The target is a DUF3447 domain-containing protein from Trichomonas vaginalis.

Target sequence: MFDSENFDIHTENTIYRAIMHNDLEKFILFTERGEFDKDQKLESHLYPPFHRPFSLLELCCYHGAADCFKLLRTKFSSEITLTCLQFSFLGGNPEIMSECLKYQTPDYKCMEYAIVSHNIDFVTFLMNEYNIAIYLILNHF

Starting minibinder sequence: MKVEEIAERAAKYIREKAEKYDLKYVTIEAGKELMKDFKKENPNPTDKEVLDYIKLIRKVMKKEVKKYEKEKKQ

Here is the predicted structure of the unmutated complex.
Amino acid sequence: MFDSENFDIHTENTIYRAIMHNDLEKFILFTERGEFDKDQKLESHLYPPFHRPFSLLELCCYHGAADCFKLLRTKFSSEITLTCLQFSFLGGNPEIMSECLKYQTPDYKCMEYAIVSHNIDFVTFLMNEYNIAIYLILNHF
Amino acid sequence: MKVEEIAERAAKYIREKAEKYDLKYVTIEAGKELMKDFKKENPNPTDKEVLDYIKLIRKVMKKEVKKYEKEKKQ
């Protein structure tokens, strides 16, 4: 009997596993393959919200994969979306977050993500710098 | 909710889900459930009460994740 639980995008040798580990060497090898598509998207229930497709850059933000993030930005000119900023509050990497803030403004989803990731520093940052109130987010729980 | 109850819920969620799902996803989902419980028990919390609860979740979740990772090495 095959154990289907061992198959997933992060346990096999995939570009997504390289992002999860911020493994720049393996990530570069994937980008050098002929079938590489810089605009590829991943749809997976492992990433909020739901089964929406996400770009490689968005996944870097989620995982805090700063080296892979920088490569996508410098070599492939990947777009910083609002989801990138939102995911950066889950990934917790200040360098990625600071870069995303140059292009996007935090919203209530950013506060939600800071709260559920238990990152008190990000919660207070959003309260103090962007006046995002905690009580509005509590209504979503 | 008491620290022990939070730890039990976090540990249960991690053990049930972390074999299939990314650990970050599991801790986020556990955090959502704990915030739902907090809201139910504290319908009109102050900002300080919310921040204190988040700090407690952080401390407990970090400990439970370490326990899980140690057990997985065996």

Every structure and every effect of a mutation described here is inferred from computational predictions, not measured.

Do M35W and K39F together help predicted binding, hurt it, or leave it alone? They hurt. W35 touches the target's I115 and F141, as methionine did. F39 rests against the target's L138 and F141 but gives up lysine's hydrogen bond to the L138 backbone, a loss the added aromatic surface may not repay.

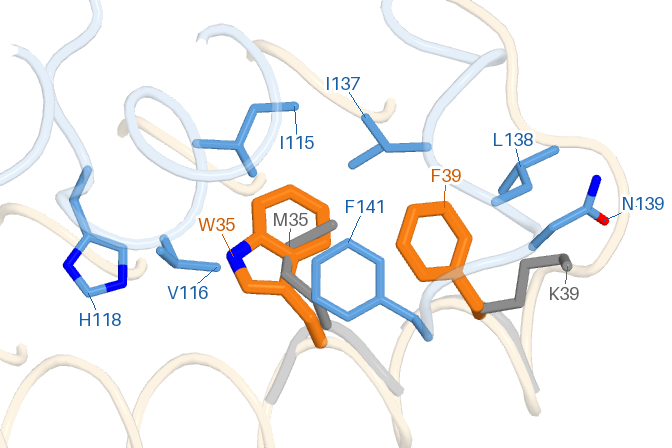
M35W and K39F near the target's I115, L138 and F141, with old side chains in gray, new ones in orange and target residues in blue. Only one of the repeated predictions is pictured each time, with dashes for its possible hydrogen bonds; the text follows the consensus of the predictions, so the two can differ.

Which is predicted to bind more tightly, the K32R and I54R variant or the running best? The running best, by far. The variant cannot be placed reliably on the target. The binder's I54 normally sits among the target's I115, H118 and I120, a largely nonpolar patch where burying arginine's charge is probably costly.

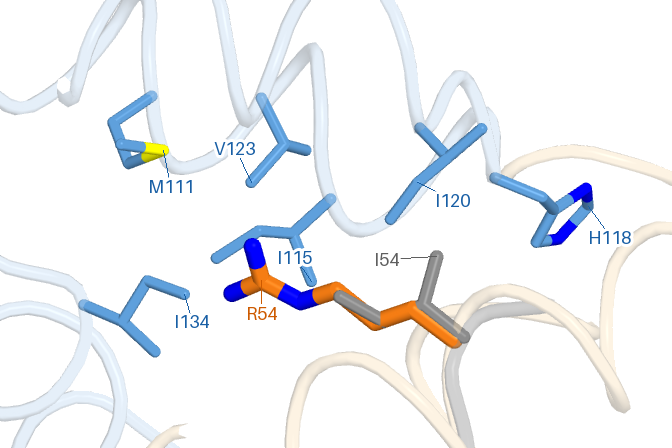
I54R, laid onto the earlier design's pose, near the target's I115, H118 and I120.

Is a variant with Y25V and M61S expected to outperform the running best? No, it underperforms. In the binder's second helix, V25 hardly reaches the target's L46, where tyrosine rested. In the third, S61 only grazes the target's H118. Both shorter side chains give up packing, so either could be responsible.

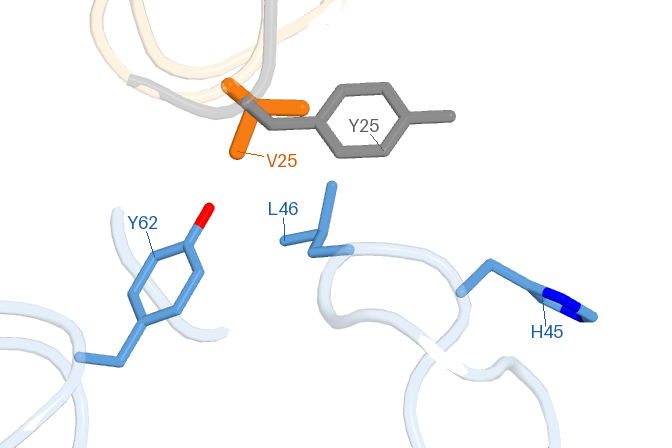
Y25V beside the target's H45, L46 and Y62.

What do K20Y and M35Y do to predicted affinity? They lower it. Binder position 20 has no steady contact before or after. Y35 keeps methionine's partners and adds hydrogen bonds to the target's H118 and I115 backbone. However, the target's L138 loses its hydrogen bond from the binder's K39 and its contact with P45, suggesting that the ring disturbs its neighbors.

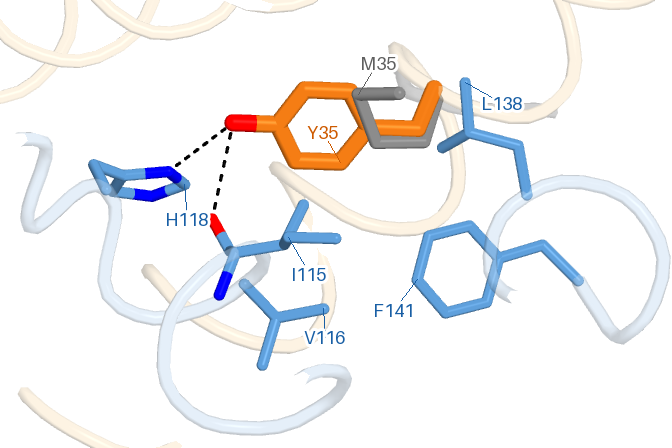
M35Y among the target's I115, H118, L138 and F141.

Is there any predicted benefit from P45D and L51F? None; the pair is a large liability. In the binder's loop, D45 loses proline's contact with the target's L138. On the third helix, F51 keeps the target's I120 and reaches V123 but lets go of M127 and I134, so a ring may fit this hydrophobic surface less well than leucine.

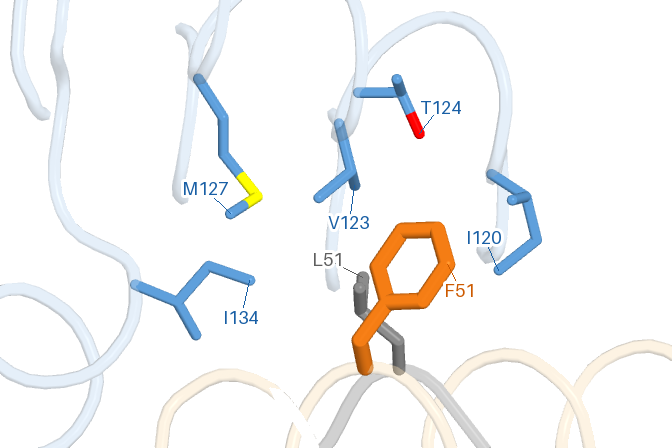
L51F near the target's I120, V123, M127 and I134.

How would you rate K32R with E69K: helpful, harmful or neutral? Helpful, by prediction, and both mutations carry forward into the new running best. Lysine at binder position 32 touched only the target's V116. Arginine keeps that contact, adds F141 and forms a salt bridge with E112. Elsewhere, the binder's Y25 meets the target's F50, and its R58 hydrogen-bonds to the target's H118 backbone. Position 69 has no steady contact, making arginine the likelier cause, though it is not tested alone.

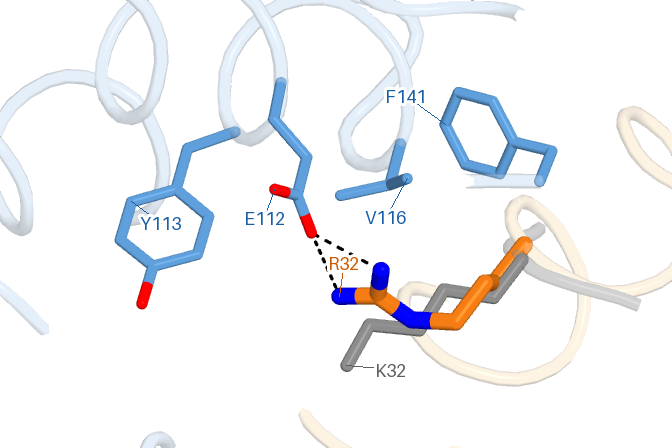
K32R beside the target's E112, V116 and F141.

Set the Y25A and L51M variant against the running best: which is modelled to bind more tightly? The running best. A25 loses tyrosine's contact with the target's F50 and only brushes L46 and Y62. M51 keeps most of leucine's partners, trading the target's T124 for V123. The missing ring is a plausible cause, although methionine's flexibility could also cost something.

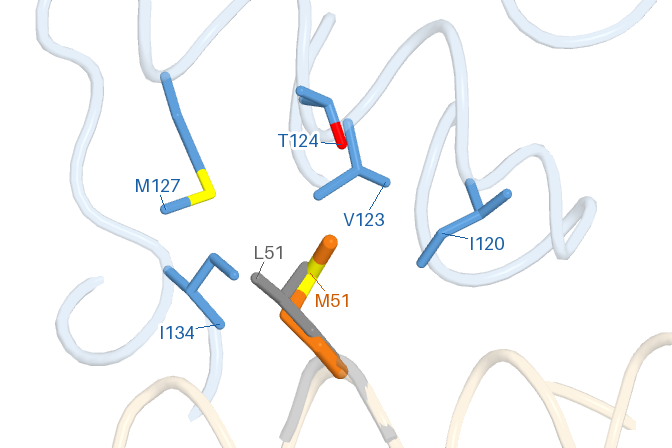
L51M among the target's I120, V123, T124, M127 and I134.

Would it be fair to say that Y25L with L51N beats the running best? No, its predicted binding is far weaker. L25 touches the target's Y62 instead of F50. N51 retains only the target's I120, losing T124, M127 and I134, and the binder's I28 also leaves the target's V116. A polar amide seems a poor match for the greasy surface leucine covered.

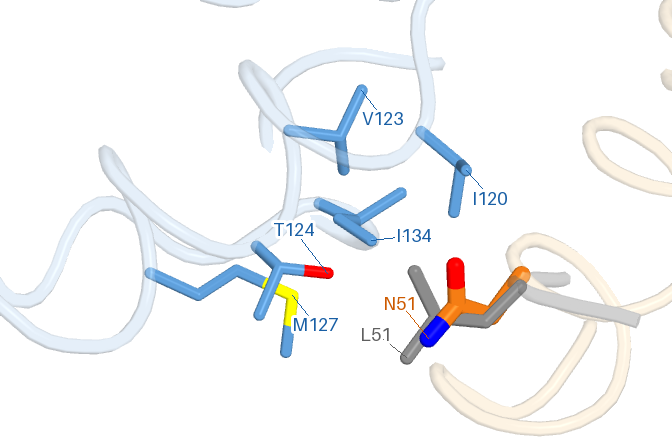
L51N near the target's I120, T124, M127 and I134.

How does computed affinity respond to K36A and D47V? It holds steady, and the running best stays. A36 nearly loses the target's F141, while V47 touches the target's I134 where aspartate touched M127. The binder's R58 exchanges its hydrogen bond for contact with the target's I120 and a salt bridge to D121. These shifts may be minor, or may cancel.

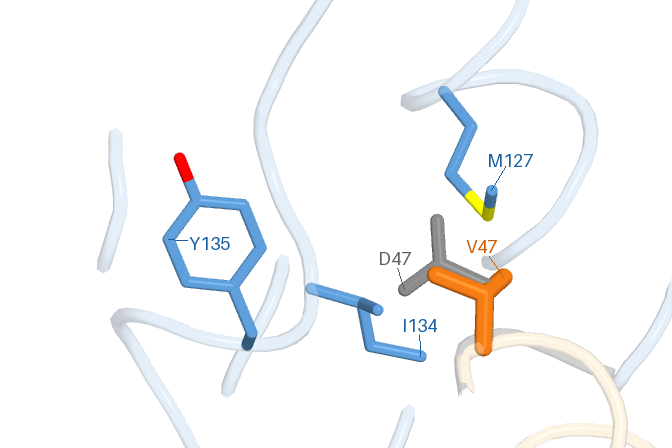
D47V near the target's M127, I134 and Y135.

Does predicted binding gain anything from K20G and K55R? No benefit and no harm, so neither is kept. G20 drops lysine's contact with the target's F7, while the binder's Y21 picks up the target's H45. R55 lies against the target's I120 just as lysine did, suggesting that either long side chain serves.

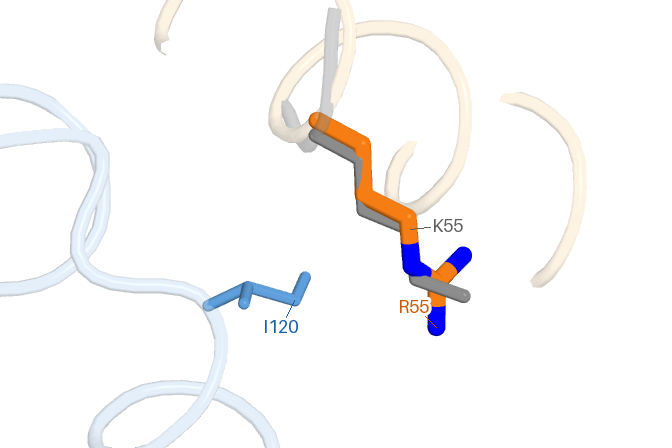
K55R beside the target's I120.

Do K24R and R32K help, hurt or make no difference? They hurt predicted binding. R24 hydrogen-bonds to the target's backbone at H63, L90 and G91, where lysine bonded only to L90. Returning binder position 32 to lysine, however, removes its salt bridge to the target's E112 and its contact with F141. That loss may outweigh the new bonds, which fits the idea that R32 is useful.

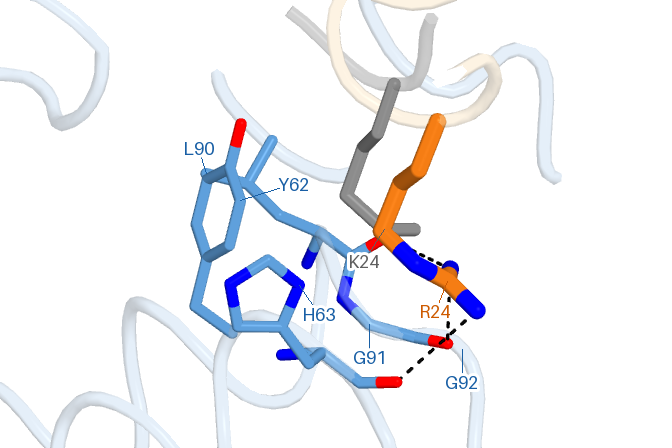
K24R near the target's Y62, H63, L90 and G91.

Between the R32T and I54N variant and the running best, which is expected to hold the target more tightly? The running best, by a wide margin. No reliable binding arrangement emerges for the variant. Threonine cannot replace the salt bridge to the target's E112, and asparagine puts a polar group where isoleucine met the target's I115 and I120. Both could contribute.

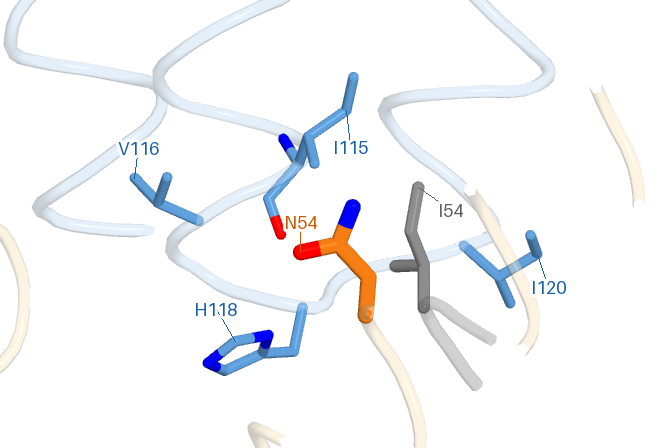
I54N near the target's I115, H118 and I120.

Is it correct that R32S with I54R outperforms the running best? No, it is predicted to do far worse, and its position on the target is again uncertain. Both variants carrying I54R fare this way, whether binder position 32 is arginine or serine, which points toward the charge at 54 as a shared problem.

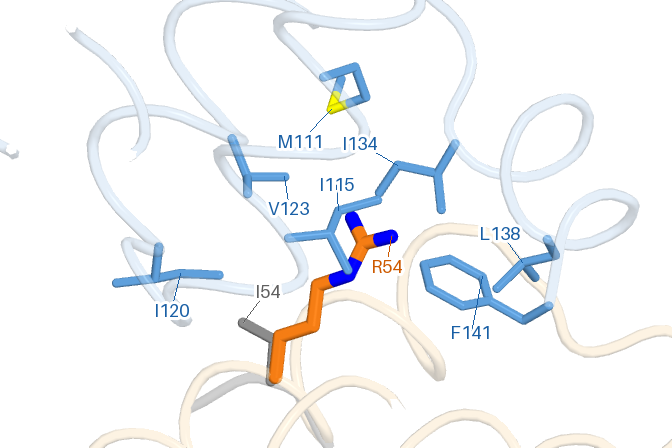
I54R, laid onto the earlier design's pose, near the target's I115, I120, V123 and I134.

What happens to predicted affinity with I28V and I54L? Nothing meaningful, and the running best is unchanged. V28 keeps the target's L90 and V116 but loses Y62, while L54 keeps the target's I115 and I120 but loses H118. Both positions seem to tolerate a modest change of shape when the side chain stays aliphatic.

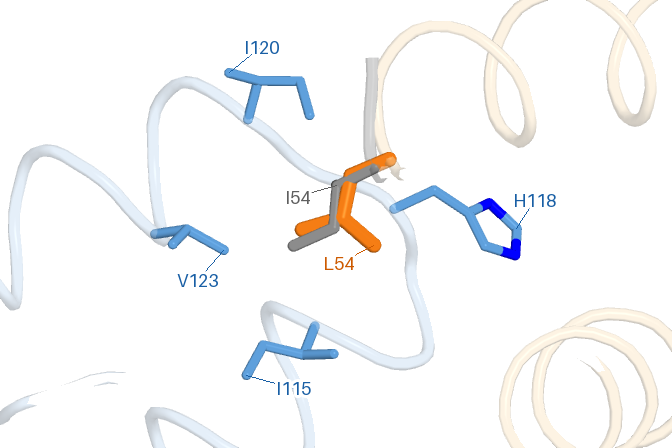
I54L among the target's I115, H118, I120 and V123.

Any binding benefit from Y21S and I54S? None; the predicted penalty is large. In the binder's loop, S21 loses the target's F7 and scarcely reaches L46. S54 only skims the target's I115 and I120. Serine is probably too small and polar to replace the packing at these positions, though their shares cannot be separated.

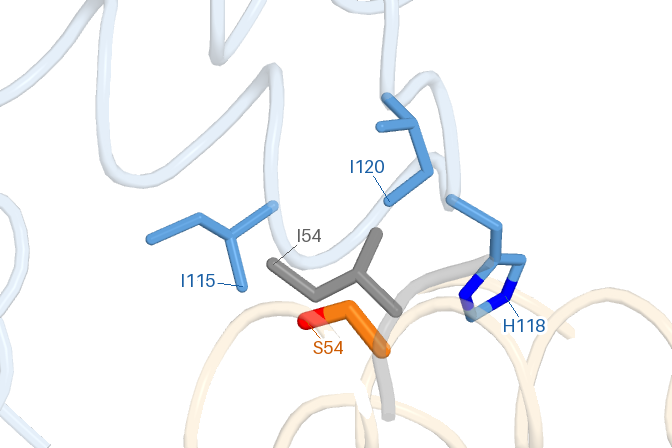
I54S near the target's I115, H118 and I120.

Would you call I54S with I57L helpful, harmful or neutral? Very harmful, in the prediction. L57 preserves isoleucine's contact with the target's H118, whereas S54 makes only glancing contact with I115, H118 and I120. The binder's R32 and M35 also slip off the target's V116 and I115, respectively. A second large drop with I54S strengthens the case for hydrophobic bulk there.

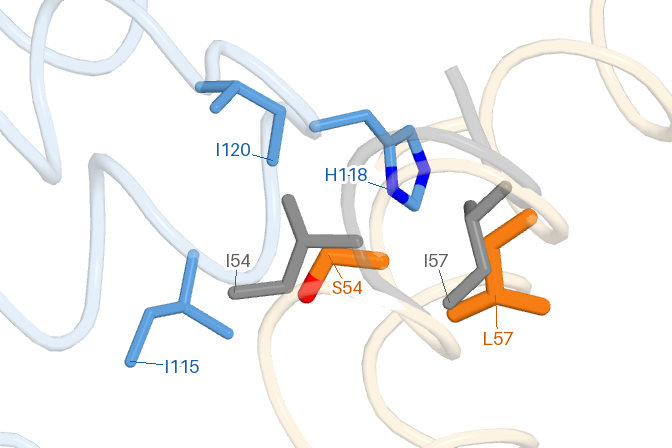
I54S and I57L beside the target's I115, H118 and I120.

Compare the I6V and Y68W variant with the running best: which has the tighter predicted binding? The variant, so both mutations are kept. Neither position, in the binder's first and third helices respectively, has a steady target contact before or after. The binder's R58 gains packing against the target's I120 and loses its hydrogen bond to the H118 backbone, but the contacts do not explain the improvement.

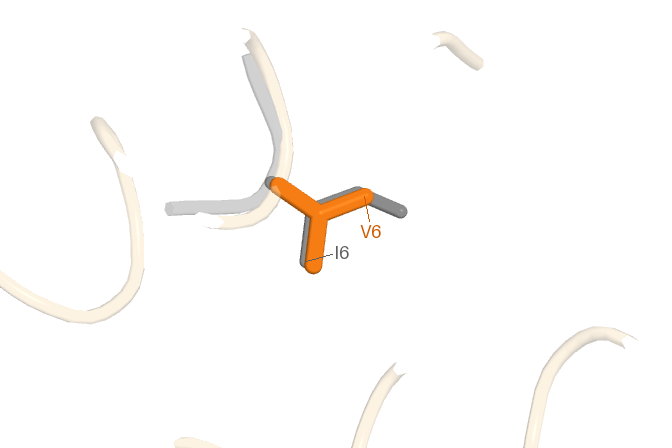
I6V, with no target residue close enough to be drawn.

The best design overall carries I6V, K32R, Y68W and E69K, and its interface is predicted with confidence.

Final sequence: MKVEEVAERAAKYIREKAEKYDLKYVTIEAGRELMKDFKKENPNPTDKEVLDYIKLIRKVMKKEVKKWKKEKKQ

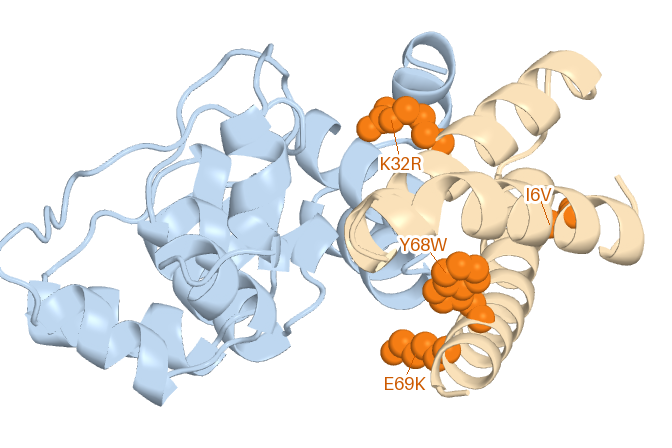
The whole final complex, with the target in pale blue, the binder in pale orange and side chains that differ from the start as orange spheres.

Against this target, the predictions favor aliphatic side chains on the binder's third helix: isoleucine or leucine at 54 against the target's I115 and I120, and leucine at 51 across the target's I120, M127 and I134. On the second helix, they favor arginine at 32, which can pair with the target's E112 while lying against V116 and F141, and isoleucine or valine at 28 against the target's L90 and V116. The best design also retains its own Y21, K24, Y25, M35, K39, P45 and M61, while binder positions 20, 36, 47 and 55 appear more forgiving.

Because the mutations come in pairs, each preference is an inference. The predictions argue most strongly against polar or charged residues at binder position 54. They also disfavor variants that replace L51, shrink Y25 or put an aromatic ring at 35, even when new contacts or hydrogen bonds appear in exchange.